# Reading an Interface One Edit at a Time: A Nanobody on a HemN C-Terminal Domain

The target is a HemN C-terminal domain-containing protein from Oscillospiraceae, and the sequence shown may be just one domain of it. The binder is a nanobody, a single antibody domain that reaches its target mainly through three loops, CDR1 to CDR3. Every structure and every binding outcome here is computed by a model; nothing has been measured in a laboratory. Residues are numbered sequentially along each chain, not by an antibody scheme.

Target sequence: MSLTMLEEKTCSVFDIINSYNGITIEELIDNLNSKYADSFFFNAHVTLDDLIETNVLIGRLKIDNGCIFITERGKQYLNTLK

Starting binder sequence: EVQLVESGGGLVQAGGSLRLSCAASGFTVSKYSMYWYRQAPGKEREWVAAINDAGIKAYADSVKGRFTISRDNSKNTVYLQMNSLKPEDTAVYYCNVLIRPAPYKYATYWGQGTQVTVSS

This is the structural model for those sequences.
Amino acid sequence: MSLTMLEEKTCSVFDIINSYNGITIEELIDNLNSKYADSFFFNAHVTLDDLIETNVLIGRLKIDNGCIFITERGKQYLNTLK
Amino acid sequence: EVQLVESGGGLVQAGGSLRLSCAASGFTVSKYSMYWYRQAPGKEREWVAAINDAGIKAYADSVKGRFTISRDNSKNTVYLQMNSLKPEDTAVYYCNVLIRPAPYKYATYWGQGTQVTVSS
């Protein structure tokens, strides 16, 4: 694959978040499980929690009132992965 | 109970400096990622800077090189040093913490904000 595994997982997660105006972690997990039910999406190296927290730290995502939002910085990054 | 209290805002001329403080209680600032956000009138709240538990810092492009996030663990306080201020930095500045009490659980807490006004 031309993207790293982490970049591909990030793209998948960001695409889902981008399709909502705020999504809970439970909704995000439900979306991922529905889309990737037969695949090994998460591994021992990077959990979904780690991915979210890292991208909140660097301003690509934000969390407010239990909902996860993609930011303009996050949308710009997502565009670089497509 | 988690509380964040921002202070240090005010009116300043363009090119000037301010230091914002965020006094925290109910948790230890060095254990979590701490954030500064700002909200200008009529705009969405935007990310400005962050510092994680390891001391790694990140900044929005619009403030990089001018703003510095830091913390003083003995005072349980996070700072935002703002230099070379511009009128577009005018906003209410909010301190924020992300606490992860369990896997896949997120609690966010916000201060009430402190106003920064930069005049030309």
């Amino acid at each position: 694959m031309s993207l790293t595994m982490l970049e591909e997982k990030t793209c998948s997660v960001f695409d889902i978040i981008n399709s909502y105006n705020g999504i809970t972690i439970e909704e995000l997990i439900d979306n991922l499980n529905s889309k990737y039910a037969d695949s090994f999406f998460f591994n021992a190296h990077v959990t979904l929690d780690d991915l979210i927290e890292t991208n909140v730290l660097i301003g690509r995502l934000k969390i407010d009132n239990g909902c996860i939002f993609i930011t303009e910085r996050g949308k710009q990054y997502l565009n670089t992965l497509k | 109970e988690v509380q964040l209290v921002e202070s240090g805002g005010g009116l300043v001329q363009a090119g000037g400096s301010l230091r914002l403080s965020c006094a925290a209680s109910g948790f230890t600032v060095s254990k979590y990622s701490m954030y500064w956000y700002r909200q200008a009138p009529g705009k969405e709240r935007e990310w400005v800077a962050a510092i994680n538990d390891a001391g790694i810092k990140a900044y929005a492009d619009s403030v990089k090189g001018r703003f510095t996030i830091s913390r003083d663990n003995s005072k349980n306080t996070v700072y935002l040093q703002m230099n070379s201020l511009k009128p577009e930095d005018t906003a209410v500045y909010y301190c924020n913490v992300l606490i992860r009490p369990a896997p896949y659980k997120y609690a966010t807490y916000w201060g009430q904000g402190t106003q920064v006004t930069v005049s030309s």

The starting design sits on a surface built from target helices and a neighboring strand. Its CDR3 covers the most ground. Binder Y104 and Y106 lie over target I25, with Y104 also reaching I29, L48 and D49, and Y106 reaching I52 and I63. Binder R100 forms a salt bridge with target E53, while L98 and T108 rest against target I63. On another side, binder Y35, A50 and N52 meet target L57. Framework residue W47 covers target I58, G59 and R73, D61 pairs with R73, and W110 hydrogen-bonds to D64.

The target site is therefore mixed: greasy isoleucines and leucines lie beside the acidic residues D49, D50 and E53. In each round below, one edit is made to the parent, the best design so far. Try to guess each answer before reading it.

## 1. N52D

N52 sits in CDR2. What happens when it becomes D?

Prediction: N52D scores far below the parent, which stays unchanged. N52 rests against target L57. With D52, the model no longer settles on a trustworthy placement, so there are no new contacts to read. A likely reason is that the edit sets a negative charge beside a greasy leucine.

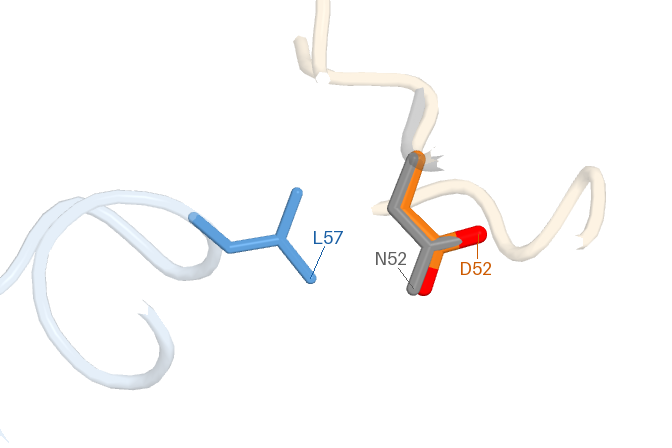
Close-up of N52D laid onto the earlier design's pose, with the old side chain in gray, the new one in orange and target residue L57 in blue. Dashes in these pictures mark polar contacts in a single prediction; only those that persist from model to model count as bonds in the text.

## 2. Y104H

Y104 is in CDR3. How does H compare at this position?

Prediction: Y104H scores level with the parent, so it is not carried forward. Y104 touches target I25, I29, L48 and D49, and its backbone hydrogen-bonds to D49. H104 keeps that backbone bond and most of the packing, loses L48, and adds a side-chain hydrogen bond to D49. Perhaps the new polar contact offsets the smaller packing surface.

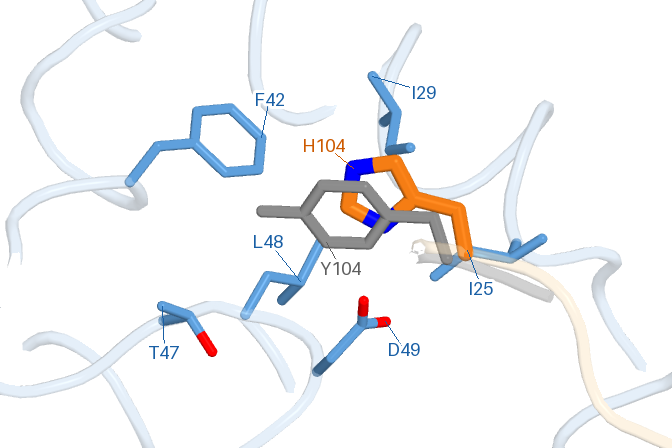
Close-up of Y104H with target residues I25, I29, F42, T47, L48 and D49.

## 3. T108R

T108 lies late in CDR3. What does a long, charged R do here?

Prediction: T108R is expected to reduce affinity greatly, and the parent stays. T108 packs against target I63. The model finds no reliable placement for the R108 version. The simplest inference is size: R is much larger than T.

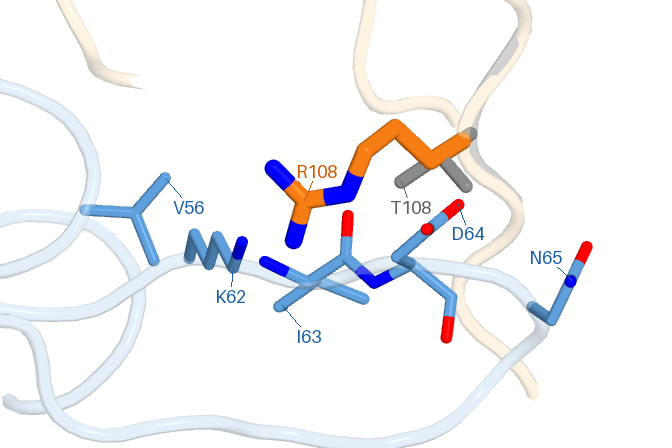
Close-up of T108R laid onto the earlier design's pose, with target residues V56, K62, I63, D64 and N65.

## 4. A50E

A50 belongs to CDR2. Can E take its place?

Prediction: binding is predicted to be much weaker with A50E, and the edit is dropped. A50 is a small residue resting on target L57. Once E50 replaces it, the predicted complex loses its definition. E is both larger than A and charged, a probable mismatch with leucine, though this edit cannot separate the two effects.

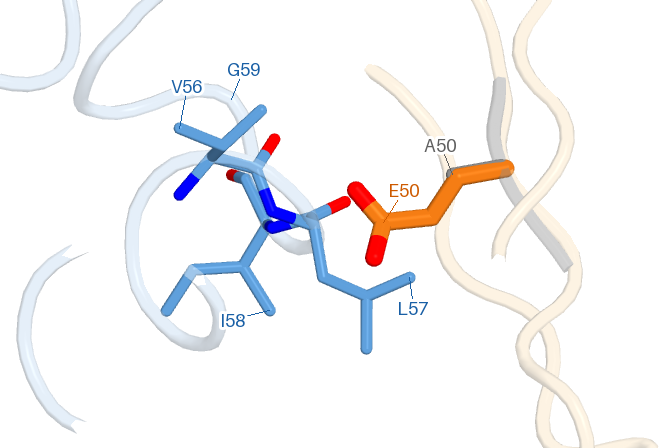
Close-up of A50E laid onto the earlier design's pose, with target residues V56, L57, I58 and G59.

## 5. L98F

L98 opens the CDR3 contacts. What follows from exchanging it for F, another greasy residue?

Prediction: L98F scores far below the parent, which remains in place. L98 packs on target I63, whereas the F98 design has no dependable pose to inspect. Both side chains are greasy, so the bulkier, flat ring is the more likely problem.

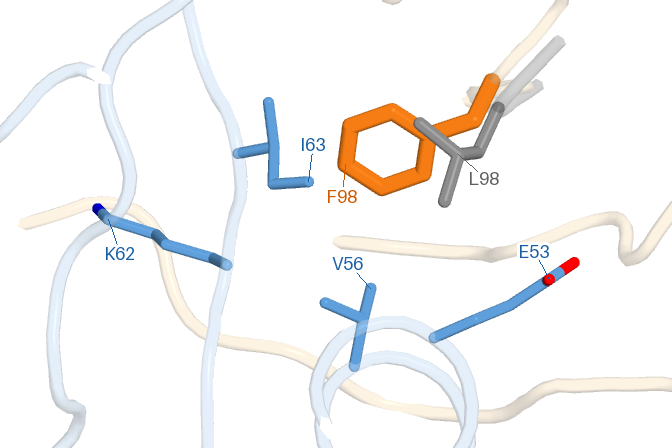
Close-up of L98F laid onto the earlier design's pose, with target residues E53, V56, K62 and I63.

## 6. Y106F

Y106 is in CDR3, and F is the same ring without the hydroxyl. Does the hydroxyl matter?

Prediction: Y106F is predicted to boost binding, and it becomes the new parent. Y106 packs on target I25, I52 and I63 and hydrogen-bonds to D49. F106 gives up that bond but keeps the isoleucine contacts and now packs on D49 too. Nearby, binder L98 also gains contact with E53. A purely greasy ring probably suits the isoleucines better.

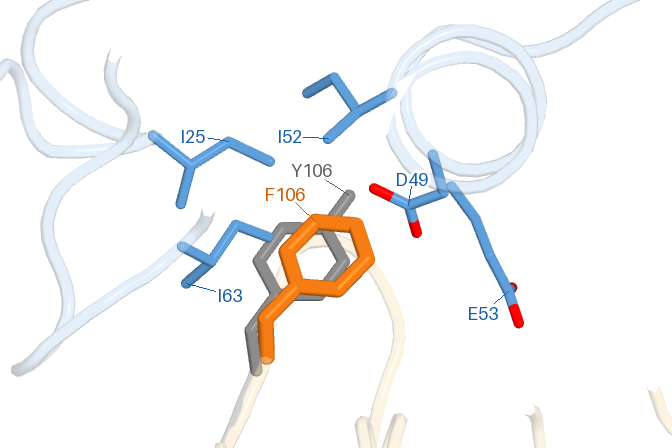
Close-up of Y106F with target residues I25, D49, I52, E53 and I63.

## 7. N52Y

Position 52 in CDR2 comes up again, this time with a large aromatic residue. How does Y fare?

Prediction: N52Y is predicted to diminish binding severely, so the parent keeps N52. The original N lies against target L57, and the Y52 version yields no pose worth trusting. Here the likely trouble is bulk, since Y is much larger than N and carries no charge.

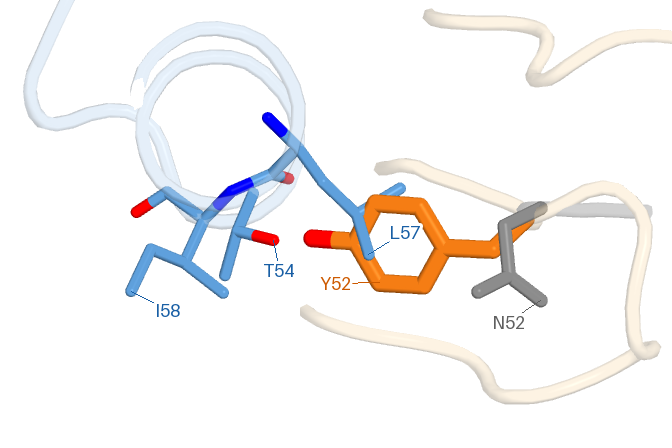
Close-up of N52Y laid onto the earlier design's pose, with target residues T54, L57 and I58.

## 8. T108Y

Back in CDR3, T108 is changed to Y. What does an uncharged but large side chain do?

Prediction: T108Y scores far below the parent and is not kept. T108 makes a modest contact with target I63, and with Y108 the modelled complex becomes too uncertain to interpret. Size is the plainest explanation, and it would account for R at this position as well.

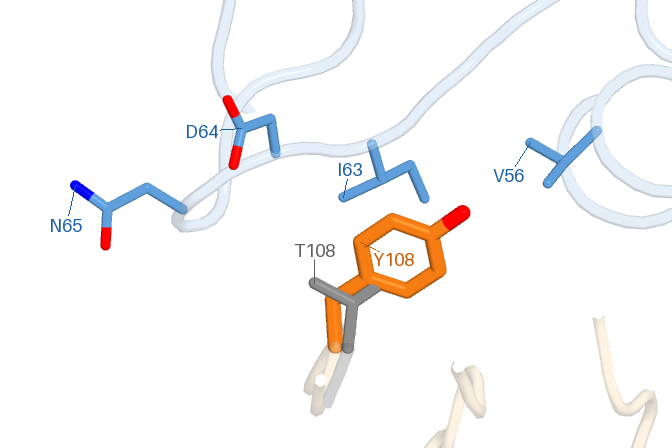
Close-up of T108Y with target residues V56, I63, D64 and N65.

## 9. Y104H, on the F106 parent

The CDR3 edit Y104H returns, but the parent now carries F106. Does the changed background matter?

Prediction: this time Y104H scores above the parent and is carried forward. As before, H104 keeps I25, I29 and the backbone hydrogen bond to target D49, adds a side-chain hydrogen bond to D49, and loses L48. Binder R100 gives up a salt bridge with D49. The D49 bond may count for more now that residue 106 no longer supplies one, but the contacts do not prove it.

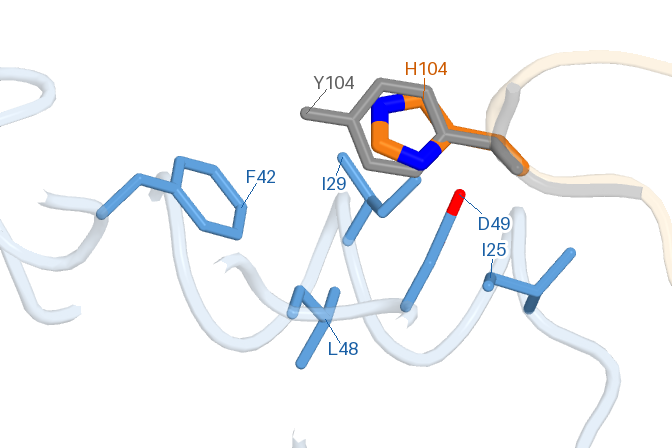
Close-up of Y104H in the F106 background, with target residues I25, I29, F42, L48 and D49.

## 10. K105E

K105 is in CDR3. What does reversing its charge do?

Prediction: K105E leaves the score about where it was, and the parent stays. K105 forms a salt bridge with target E26, while E105 has no steady contact with the target. Binder R100 regains its salt bridge with D49, which may compensate for the loss.

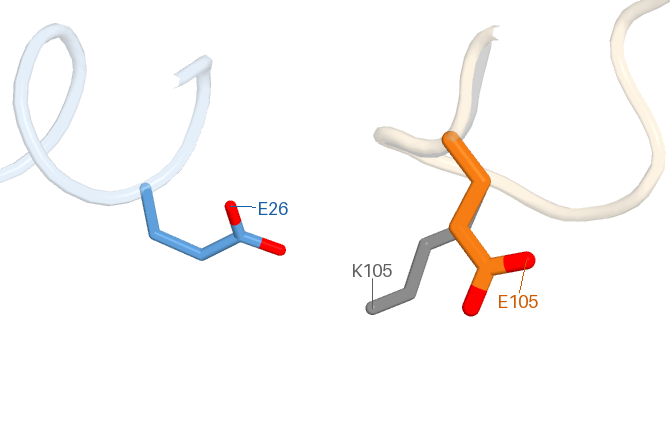
Close-up of K105E with target residue E26.

## 11. A58Y

A58 sits at the end of CDR2. What does a large aromatic side chain do in its place?

Prediction: A58Y is expected to enhance affinity, and it joins the parent. A58 touches only target I58, but Y58 covers both L57 and I58. The broad ring probably buries more of this greasy patch than a single methyl group can.

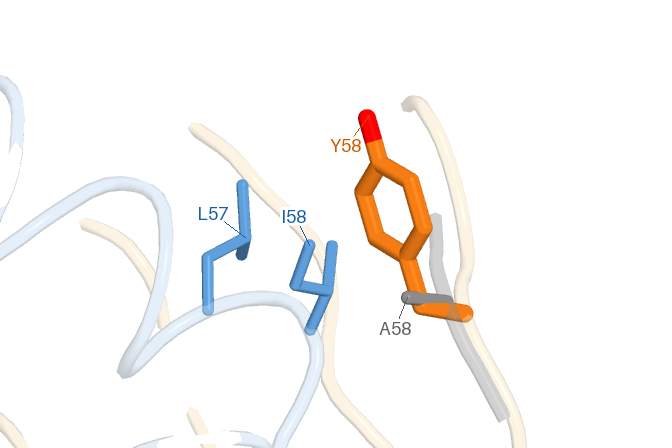
Close-up of A58Y with target residues L57 and I58.

## 12. H104A

H104 in CDR3 is cut back to A. How much does its side chain contribute?

Prediction: H104A scores far below the parent, so H104 stays. H104 packs on target I25, I29, H45 and D49 and bonds to D49 through both backbone and side chain. A104 keeps only the backbone bond. The salt bridge between binder D61 and target R73 disappears as well. Losing the ring's packing and polar contact is the likely main cause.

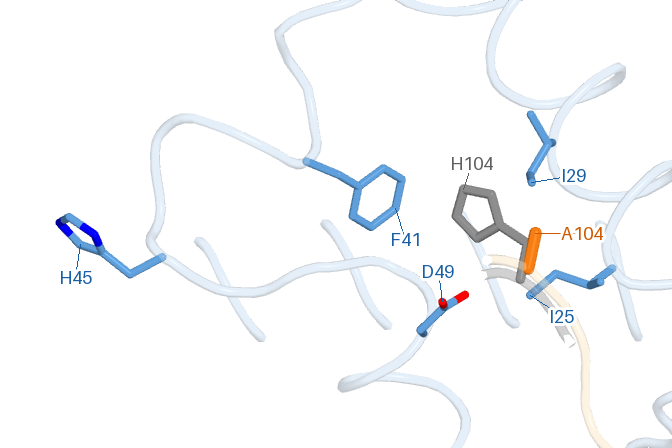
Close-up of H104A with target residues I25, I29, F41, H45 and D49.

## 13. T108A

T108 in CDR3 is now made smaller. Is its hydroxyl needed?

Prediction: T108A is predicted to bind about as well as the parent, which is retained. A108 still packs on target I63, as T108 does. Elsewhere, binder W110 gains packing on D64 while A50 loses its contact with L57. The hydroxyl seems dispensable, and a small side chain seems to be enough.

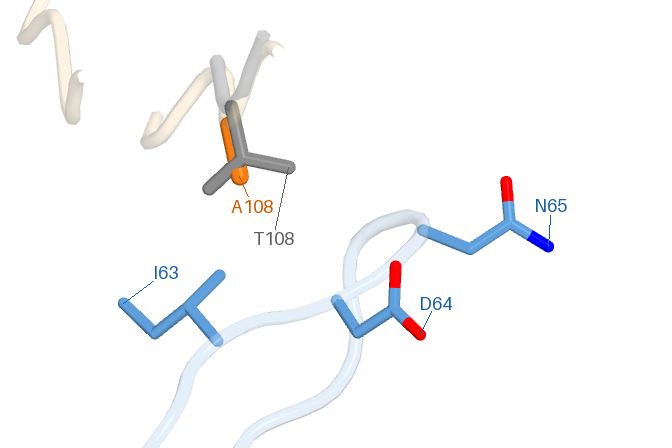
Close-up of T108A with target residues I63, D64 and N65.

## 14. L98Y

L98 in CDR3 is tried as Y. Can a ring with a hydroxyl work at this position?

Prediction: predicted binding is weaker with L98Y, and the parent keeps L98. L98 packs on target E53, V56 and I63. Y98 holds V56 and I63 and its side chain hydrogen-bonds to the backbone of I63, but it loses E53, and binder T108 loses I63. The bulkier ring probably fits less well, and the added bond does not make up for it.

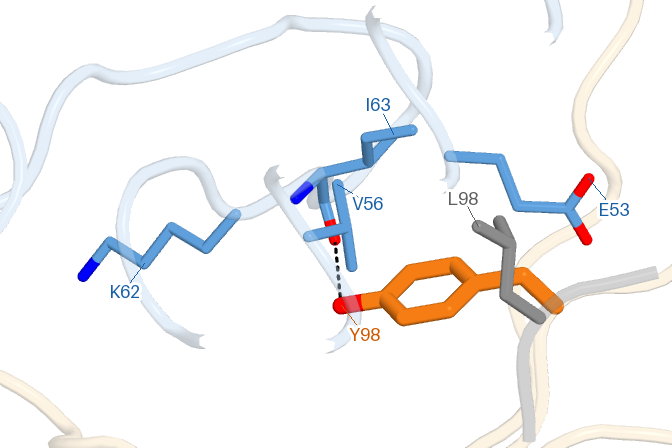
Close-up of L98Y with target residues E53, V56, K62 and I63.

## 15. F106H

F106 in CDR3 is replaced by H, a smaller and more polar ring. What is the effect?

Prediction: F106H scores far below the parent and is set aside. F106 packs on target I25, D49, I52 and I63, and the H106 design has no well-defined pose. A polar ring is probably a poor match for these isoleucines.

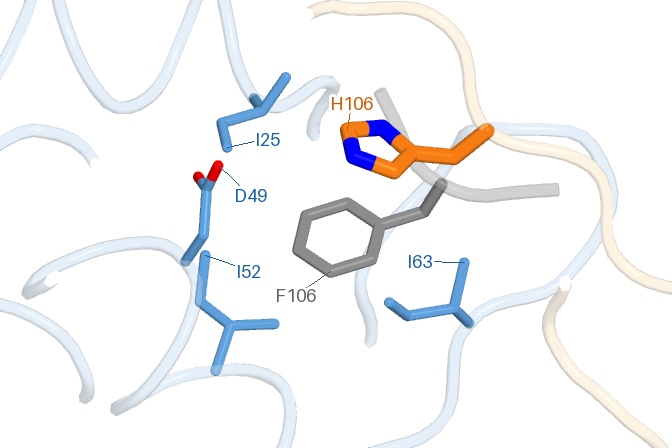
Close-up of F106H laid onto the earlier design's pose, with target residues I25, D49, I52 and I63.

## 16. K105I

K105 in CDR3 is changed to greasy I. Does the site respond?

Prediction: K105I makes no real difference to the score, so the parent stands. The K105 salt bridge with target E26 is lost, and I105 finds no steady contact to replace it. That salt bridge probably contributes little, perhaps because it involves no greasy packing.

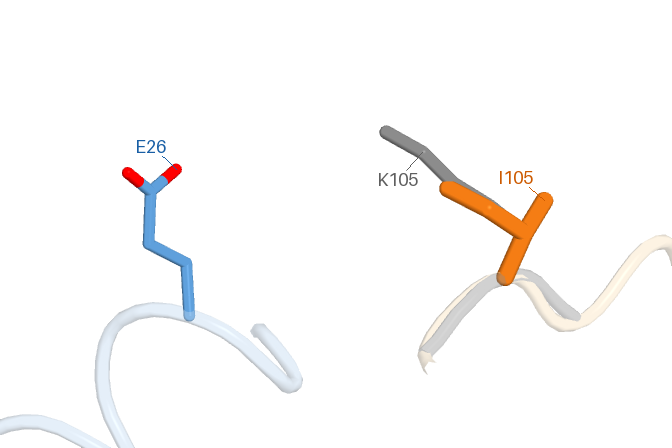
Close-up of K105I with target residue E26.

## 17. Y59W

Y59 lies just after position 58 in CDR2. Does a larger aromatic ring change anything?

Prediction: Y59W scores on a par with the parent and is not adopted. Y59 only grazes target R73, and W59 makes no lasting contact. With so little touching the target before or after, a flat result is unsurprising.

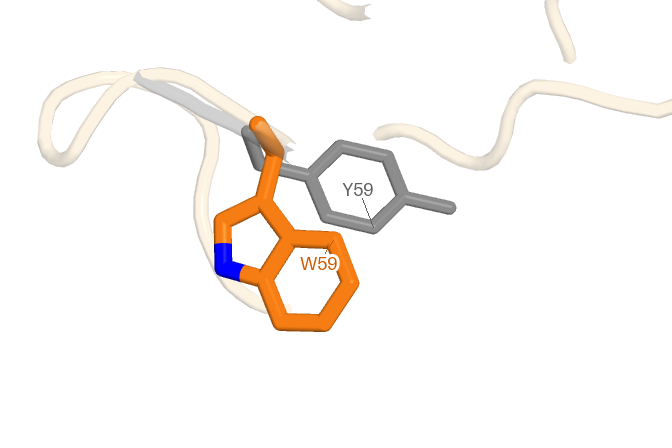
Close-up of Y59W, where no target residue is close enough to be drawn.

## 18. R100Y

R100 in CDR3 gives up its positive charge for a Y. What does that do?

Prediction: R100Y is predicted to diminish binding, and R100 remains. R100 packs on target D49 and E53 and forms salt bridges with D50 and E53. Y100 keeps only D49, through packing and a hydrogen bond. The D61 salt bridge with R73 is also lost. A neutral side chain probably cannot replace a positive charge among these acidic residues.

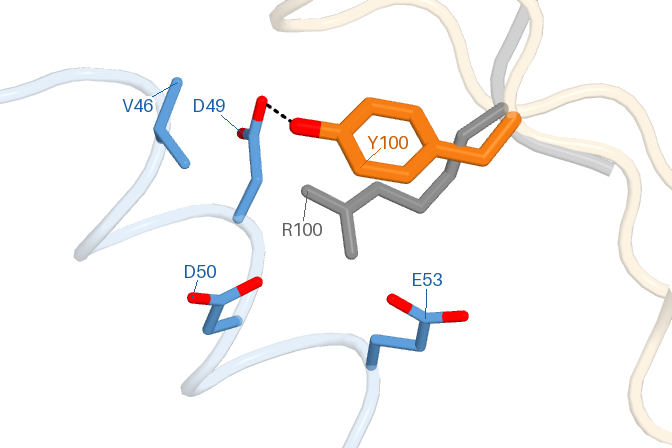
Close-up of R100Y with target residues V46, D49, D50 and E53.

## 19. Y58G

Y58 in CDR2 is stripped to G, which has no side chain. What does the ring contribute?

Prediction: Y58G scores far below the parent, which keeps Y58. Y58 packs on target L57 and I58, and G58 touches neither steadily. The hydrogen bond from binder W110 to D64 goes too. Losing the ring's greasy cover is the likely main cause.

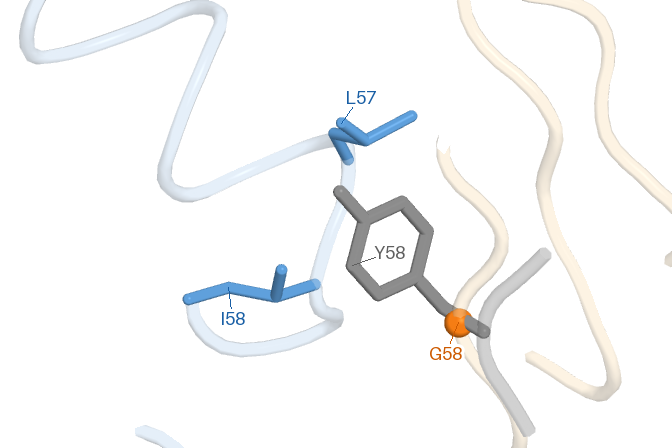
Close-up of Y58G with target residues L57 and I58.

## The best design

The overall best is the parent carrying Y106F, Y104H and A58Y. It scores far above the starting design, and its modelled interface is confident.

Final binder sequence: EVQLVESGGGLVQAGGSLRLSCAASGFTVSKYSMYWYRQAPGKEREWVAAINDAGIKYYADSVKGRFTISRDNSKNTVYLQMNSLKPEDTAVYYCNVLIRPAPHKFATYWGQGTQVTVSS

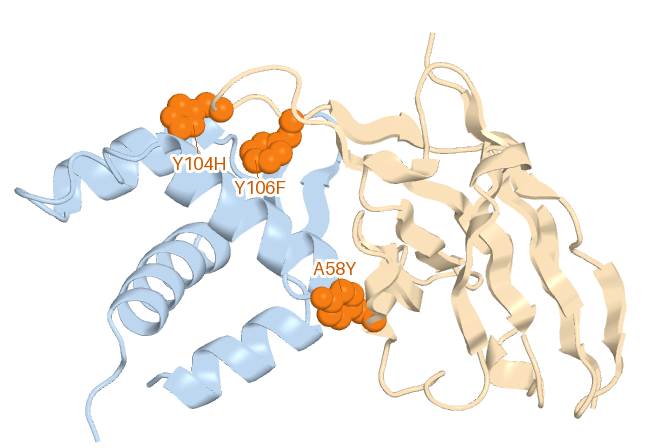
The whole final complex, with the target in pale blue, the binder in pale orange, and the side chains that differ from the start as orange spheres.

## What this target wants from a binder

The predictions favor matching each part of the surface with its own chemistry. Over target I25, I52 and I63, position 106 wants a greasy aromatic ring: F scores above Y, and H scores far below F. Position 104 favors H, which packs on I25 and I29 and bonds to D49. Its advantage over Y appears only with F106 in place, while A is far worse.

Around target L57 and I58, position 58 favors the broad ring of Y. Its neighbors are less forgiving: N52 tolerates neither the charge of D nor the bulk of Y, and A50 does not accept E. Near I63, L98 is preferred over F and Y, and position 108 needs to stay small, with T and A equivalent and R and Y far worse.

Facing the acidic residues D50 and E53, position 100 favors a positive charge. Not every charged contact matters equally, though, since K105 can lose its salt bridge with E26 at no predicted cost. Position 59 is also tolerant of the one edit tried.

Binder Y35, W47, D61 and W110 also touch the target, but they are never edited, so their importance is inferred from contacts alone. The main things to avoid are added bulk at positions 52, 98 and 108, charge beside L57, and polar rings among the isoleucines.